# A nanobody against a PqqD family protein

The target was a PqqD family protein from Campylobacterota, possibly a single domain of it: MLLNEMIIDENNMAFIPSLGTSYQLNKTAREIIDLLKQGKTKDEIVKIITDETGANWRDVYIDVEDFFQKLKVYGLIQ

The starting binder was a 119-residue nanobody: QVKLQESGGGLVQPGGSLRLSCASSVPLSSDSSMGWYRQAPGKQRELVAGIDNGGRTDYADSVKGRFTISRDDAKNTVFLQMNSLTTEDTAVYYCNAEFYTRRFAVSYWGQGTQVTVSS

Predicted structure:
């Protein structure tokens, strides 16, 4: 995954050296990316975020699924 | 990879018009909104106009009535029509795409196109 080479600074600005591309992330987007880099699966991430926020798991699942699809569009994951 | 490419900038006289284009390498509907920002020398980048997937638009007060943002989903392109230009509109204009859910937000920028309004 190109995501593994992503470097994220203290302002959640993300940079991929091999592509020279930059993205601005919010705090929650950074968390999901960090969990992906730790090898967590989509289902594990949904559970972690649900447990942390107390949100409805179906809403978390939809948001996580939408974000994964966007990461695929960006070419960062397969 | 995703890429935004601006074009249509240039030199124009006060009172003139320009049309900026922002070509996206992906369907426009894959993002939540698209927009134009500008940055003049020595100033912070500011929002000029935005448009979401529903076609709802938003404009900075300084450009209302003079600028129009639009989108053509078939061409993967967002436009900014700029009329009645003044020297205060001189800036680098940047295309921006933003994807957001209730929880996650990501944005991405083009490289910019220079607009210079000078007599």
């Amino acid at each position: 995954m190109l995501l593994n080479e992503m470097i994220i600074d203290e302002n959640n600005m993300a940079f991929i050296p091999s592509l020279g591309t930059s993205y601005q992330l919010n705090k929650t987007a950074r968390e999901i990316i960090d969990l992906l880099k730790q090898g967590k699966t989509k289902d594990e991430i949904v559970k972690i975020i649900t447990d942390e926020t107390g949100a409805n798991w179906r809403d978390v699942y939809i948001d996580v699924e939408d974000f994964f699809q966007k990461l695929k569009v960006y070419g960062l994951i397969q | 990879q995703v890429k935004l490419q601006e074009s249509g900038g240039g030199l124009v006289q006060p009172g003139g018009s320009l049309r900026l284009s922002c070509a996206s390498s992906v369907p426009l509907s894959s993002d939540s909104s698209m927009g134009w920002y500008r940055q003049a020398p020595g100033k912070q980048r500011e929002l000029v106009a935005g448009i979401d997937n529903g076609g709802r638009t938003d404009y900075a007060d300084s450009v209302k009535g003079r600028f129009t943002i639009s989108r053509d989903d078939a061409k993967n392109t967002v436009f900014l029509q700029m009329n009645s230009l003044t020297t205060e509109d001189t800036a680098v204009y940047y295309c921006n795409a933003e994807f957001y859910t209730r929880r996650f937000a990501v944005s991405y920028w083009g490289q910019g196109t220079q607009v210079t309004v000078s007599s």

The site spanned a target strand (Ser22 to Leu25), the adjoining Asn26, and helical surfaces bearing acidic Asp59, Asp63 and Asp66 alongside Phe67, Lys70 and Tyr74. The nanobody's CDR3 loop ran along the strand and set its Phe104 among target Thr28, Ala29, Ile32, Ile49, Asp63, Val64 and Phe67, while CDR1 reached target Lys70. Numbering is sequential along each chain and follows no antibody scheme.

All structures and outcomes described here were computed, and none was measured. Each mutant was compared with the template, the best design up to that point.

## CDR3 along the strand and helix

The binder mutation Ser107Ala left predicted binding essentially unchanged. Both residues hydrogen-bonded to target Gln24 backbone to backbone, which requires no hydroxyl. Binder Trp109 gained contact with Gln24, but the template kept its serine.

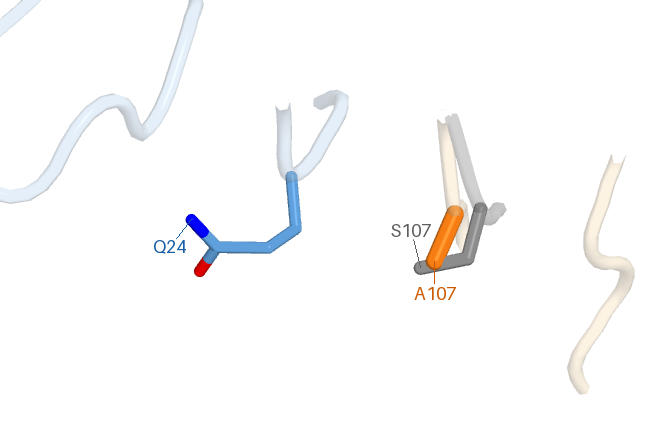
Ser107Ala beside target Gln24, with the old side chain gray, the new one orange and target residues blue. Each close-up shows one of several predicted models, with close polar atoms joined by dashes; a bond that most other predictions lack is treated as absent in the text.

Phe99Asn was predicted to weaken binding. The binder's ring had rested against target Asp66, Phe67 and Lys70, whereas the asparagine could not be placed reliably. A small polar amide was probably a poor substitute for that broad nonpolar surface.

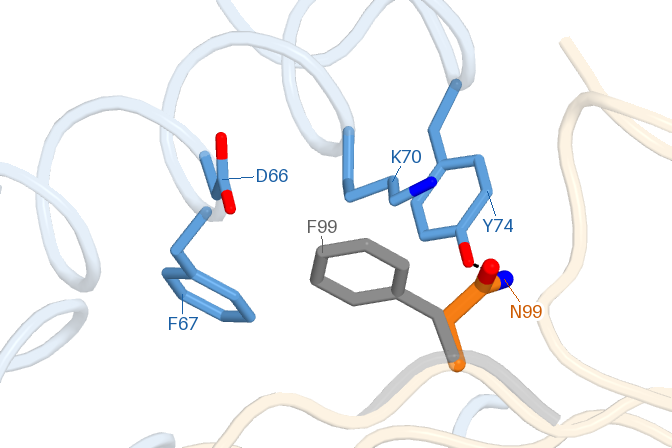
Phe99Asn with target Asp66, Phe67, Lys70 and Tyr74.

With Arg102Lys, binding was predicted to strengthen. The arginine had formed salt bridges with target Asp59 and Asp63; lysine kept the first and met Asp63 through its backbone. Binder Thr101 and Arg103 gained hydrogen bonds to Asp63, and Arg103 also reached target Val60, so the slimmer side chain may have let its neighbors settle closer. This mutant became the template.

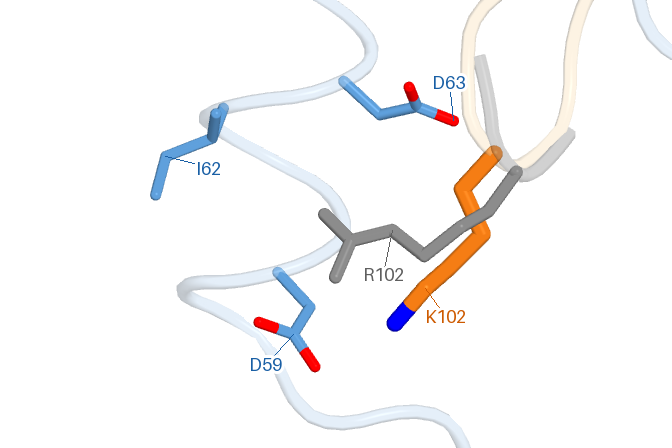
Arg102Lys with target Asp59, Ile62 and Asp63.

Arg103Val was predicted to weaken binding sharply. The binder's arginine had made backbone hydrogen bonds to target Asn26, Thr28 and Asp63, lain against Val60 and formed a salt bridge with Asp63. Valine, whose placement was uncertain, lacked both the reach and the charge for that pairing.

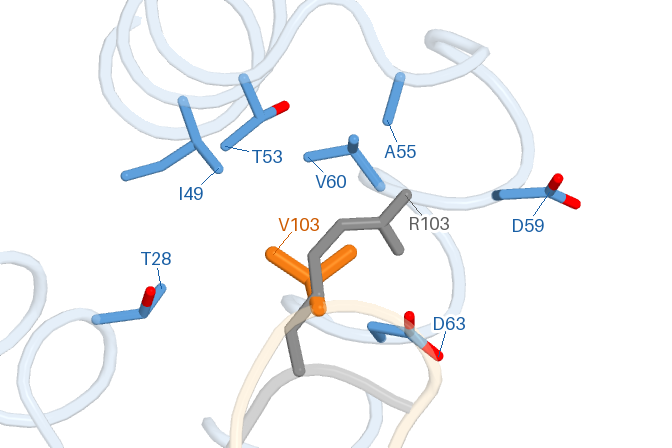
Arg103Val with target Thr28, Asp59, Val60, Asp63 and nearby residues.

A large predicted loss of binding followed Phe99Leu. Leucine touched target Lys70 and Tyr74 but gave up the ring's contacts with Asp66 and Phe67. Taken with the asparagine mutant, this suggested that the site favored a flat aromatic ring over mere hydrophobicity.

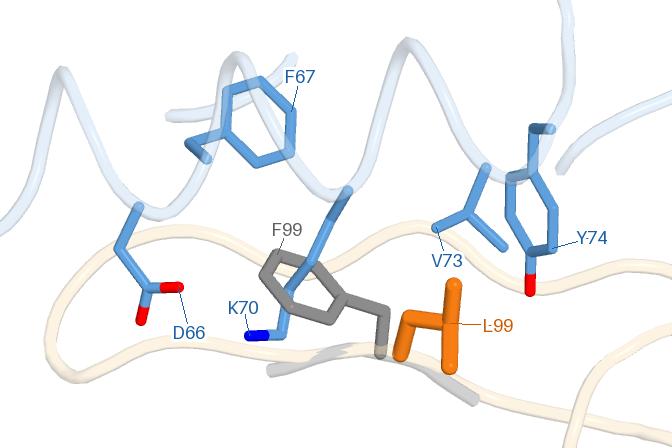
Phe99Leu with target Asp66, Phe67, Lys70, Val73 and Tyr74.

Arg103His, too, was predicted to weaken binding greatly, and it yielded no dependable binding geometry. Shorter than arginine and mostly neutral at physiological pH, histidine was unlikely to replace the salt bridge to target Asp63.

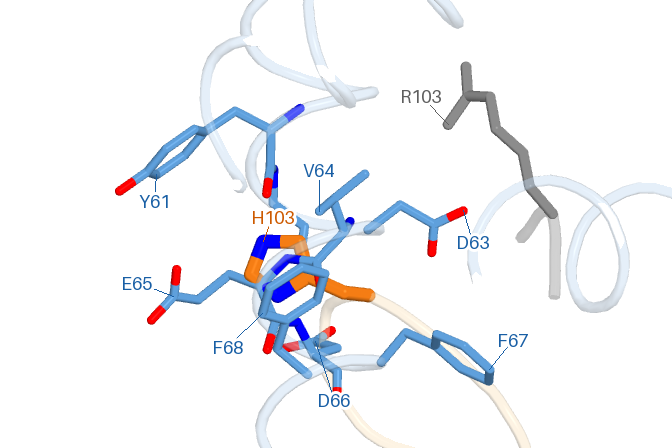
Arg103His, laid onto the template's pose, with target Tyr61 through Phe68.

## The aromatic patch and its borders

For Val106Pro, predicted binding was far weaker. The binder's valine had nestled among target Tyr23, Leu25, Phe67 and Tyr74, while the proline's position was unresolved. Proline restricts the backbone and lacks an amide hydrogen, which may have disrupted the stretch pairing with the target strand.

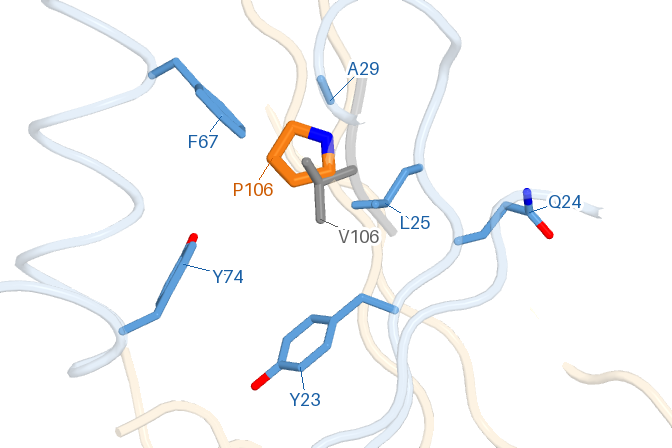
Val106Pro with target Tyr23, Gln24, Leu25, Ala29, Phe67 and Tyr74.

Tyr108Phe was predicted to weaken binding. Either ring contacted target Tyr23 and Tyr74, but in the mutant, binder Phe99 lost touch with target Phe67 and Lys70. The hydroxyl may have helped organize the loop, although the contacts at position 108 offered no explanation.

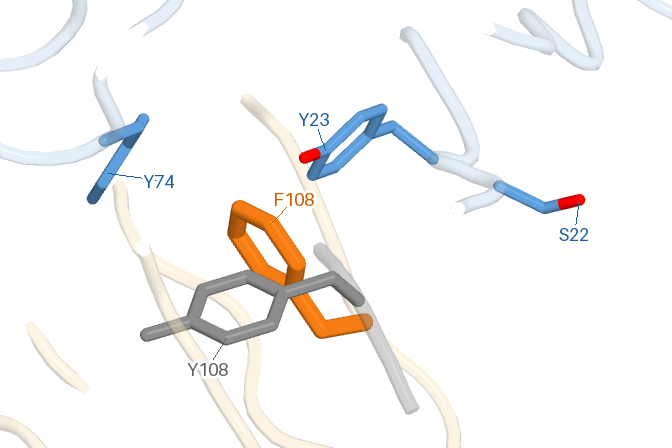
Tyr108Phe with target Ser22, Tyr23 and Tyr74.

Predicted binding also weakened with Arg103Tyr. The binder shifted, and tyrosine lay against target Asp66, Phe67 and Lys70, with hydrogen bonds to Asn26, Asp63 and Asp66. Binder Lys102 took over the salt bridge to Asp63, while Phe99 lost Phe67 and Lys70. The new arrangement apparently did not repay what it displaced.

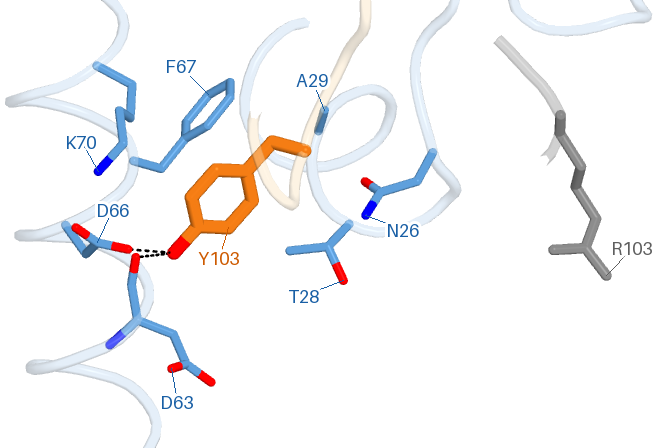
Arg103Tyr, with the old binder laid onto the new pose, near target Asn26, Asp63, Asp66, Phe67 and Lys70.

In CDR1, Asp31Phe was predicted to weaken binding severely. Aspartate had supplied a salt bridge to target Lys70 and a hydrogen bond to Tyr74; phenylalanine merely leaned on Tyr74. Binder Tyr108 also traded that tyrosine for target Thr21. Charge pairing seemed more valuable here than an added ring.

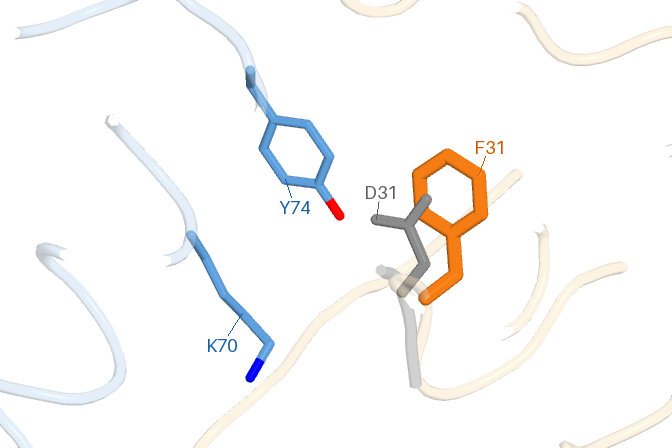
Asp31Phe with target Lys70 and Tyr74.

Val106Tyr brought a steep predicted weakening of binding, and the model could not settle on a position for it. The ring was probably too bulky for the space valine had occupied between target Tyr23, Leu25, Phe67 and Tyr74.

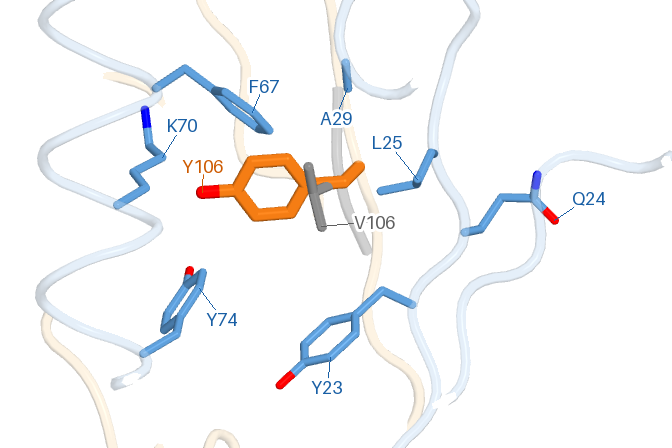
Val106Tyr with target Tyr23, Leu25, Phe67, Tyr74 and nearby residues.

Val106Ile was predicted to strengthen binding. Isoleucine touched the same four target residues, and its extra carbon plausibly filled the hollow better while preserving valine's branching. The gain came although binder Lys102 lost its bonds to target Asp59 and Asp63, and Thr101 exchanged its hydrogen bond to Asp63 for simple contact. This mutant became the template.

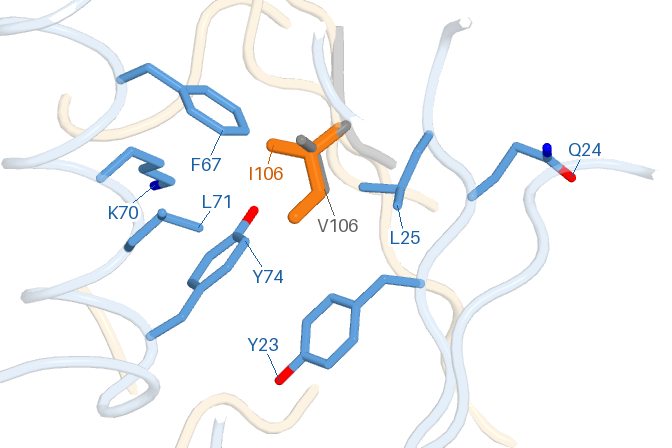
Val106Ile with target Tyr23, Gln24, Leu25, Phe67, Lys70, Leu71 and Tyr74.

## Polar contacts at Lys70, Gln24 and Asp63

Ser30Thr made no appreciable difference to predicted binding. Threonine retained the binder's backbone hydrogen bond to target Lys70 but not the side-chain one, which therefore appeared dispensable. Binder Trp109 picked up contact with target Gln24, and the template was unchanged.

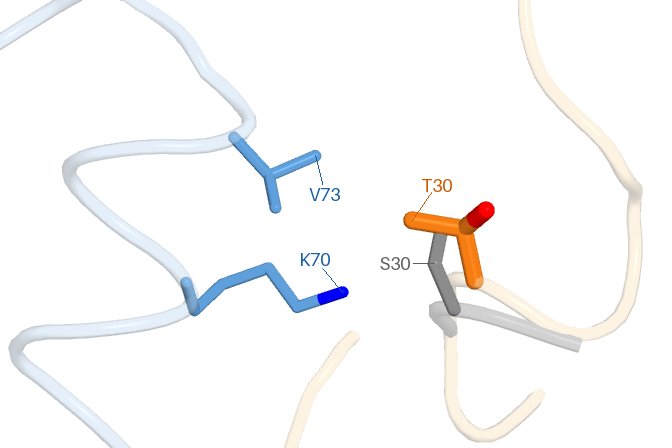
Ser30Thr with target Lys70 and Val73.

Binding was predicted to hold steady with Ser107Gly. Even without a side chain, this binder position kept its backbone pairing with target Gln24. Serine was retained.

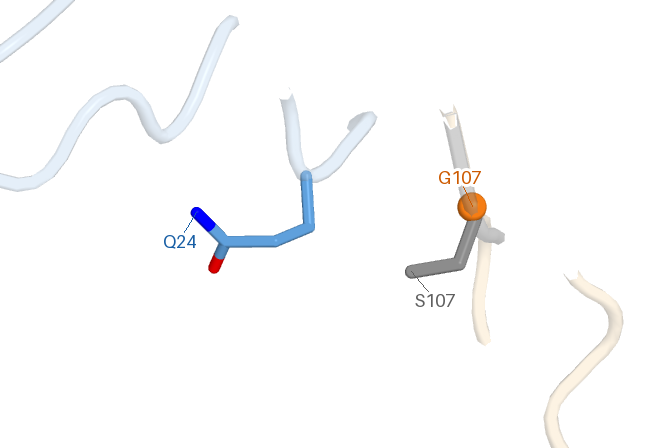
Ser107Gly beside target Gln24.

Ser30Gly was predicted to weaken binding markedly. Both hydrogen bonds to target Lys70 vanished, and glycine made no lasting contact. Binder Asp31 lost its bond to target Tyr74 and approached the like-charged Asp66, while Phe99 slipped from Asp66 and Phe67 toward Tyr74. Since threonine had been tolerated, glycine's flexibility may have unsettled CDR1.

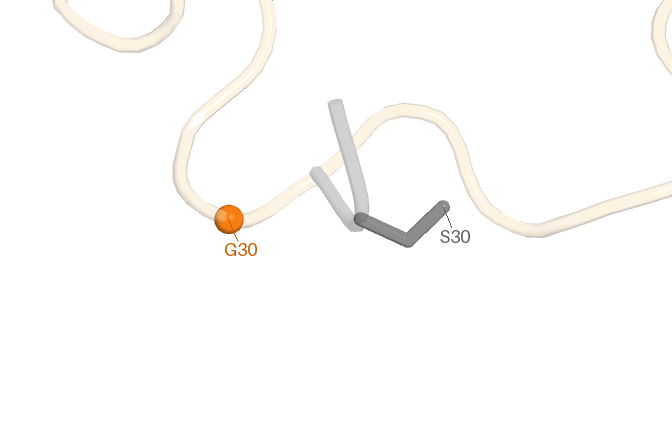
Ser30Gly, with the old binder laid onto the new pose and no target residue close enough to draw.

Arg103Lys was predicted to weaken binding. Lysine preserved the backbone hydrogen bonds to target Asn26, Thr28 and Asp63, yet lost the salt bridge and the contact with Val60. Positive charge alone was apparently insufficient without arginine's longer reach and broad guanidinium group.

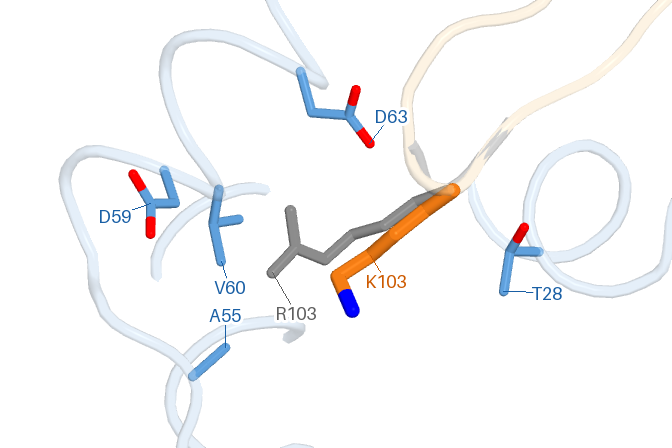
Arg103Lys with target Thr28, Ala55, Asp59, Val60 and Asp63.

Ser107Arg neither strengthened nor weakened predicted binding noticeably. As with alanine and glycine, the backbone bond to target Gln24 persisted, and the long side chain found no partner on the target. The template stood.

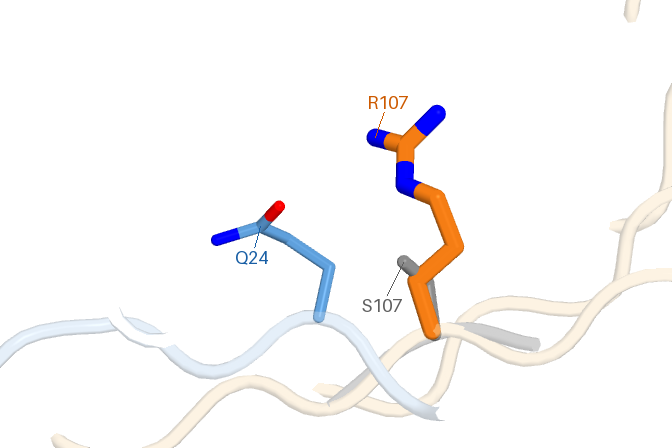
Ser107Arg beside target Gln24.

## The interface as a whole

The best design carried Arg102Lys and Val106Ile and was predicted to bind far more strongly than the starting nanobody, with moderate confidence in the modelled interface.

Its sequence was: QVKLQESGGGLVQPGGSLRLSCASSVPLSSDSSMGWYRQAPGKQRELVAGIDNGGRTDYADSVKGRFTISRDDAKNTVFLQMNSLTTEDTAVYYCNAEFYTKRFAISYWGQGTQVTVSS

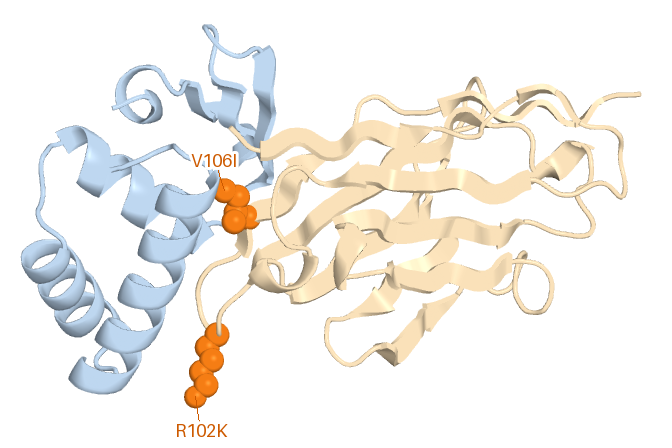
The final complex, with the target pale blue, the binder pale orange and the side chains that differ from the start as orange spheres.

The predictions favored a CDR3 that paired with the target backbone at Gln24 and Asn26 through binder positions 107 and 105, with considerable side-chain freedom at 107. Between them, position 106 was best served by a branched aliphatic residue, isoleucine above valine, against the target's aromatic patch. Binder Phe104 had extensive hydrophobic contacts, but it was never mutated, so its requirements remained untested.

Along the target helix, the predictions favored binder Arg103 against Asp63 and Phe99 against Asp66, Phe67 and Lys70. Lysine was preferred to arginine at 102, though it made no steady target contact in the best design, and tyrosine to phenylalanine at 108. Target Lys70 was best met by binder Asp31 with serine or threonine at 30.

The predictions argued against proline or a bulky ring at binder position 106, glycine at 30, and removal of either the ring at 99 or the charge at 31. They also disfavored every tested replacement of Arg103, even lysine.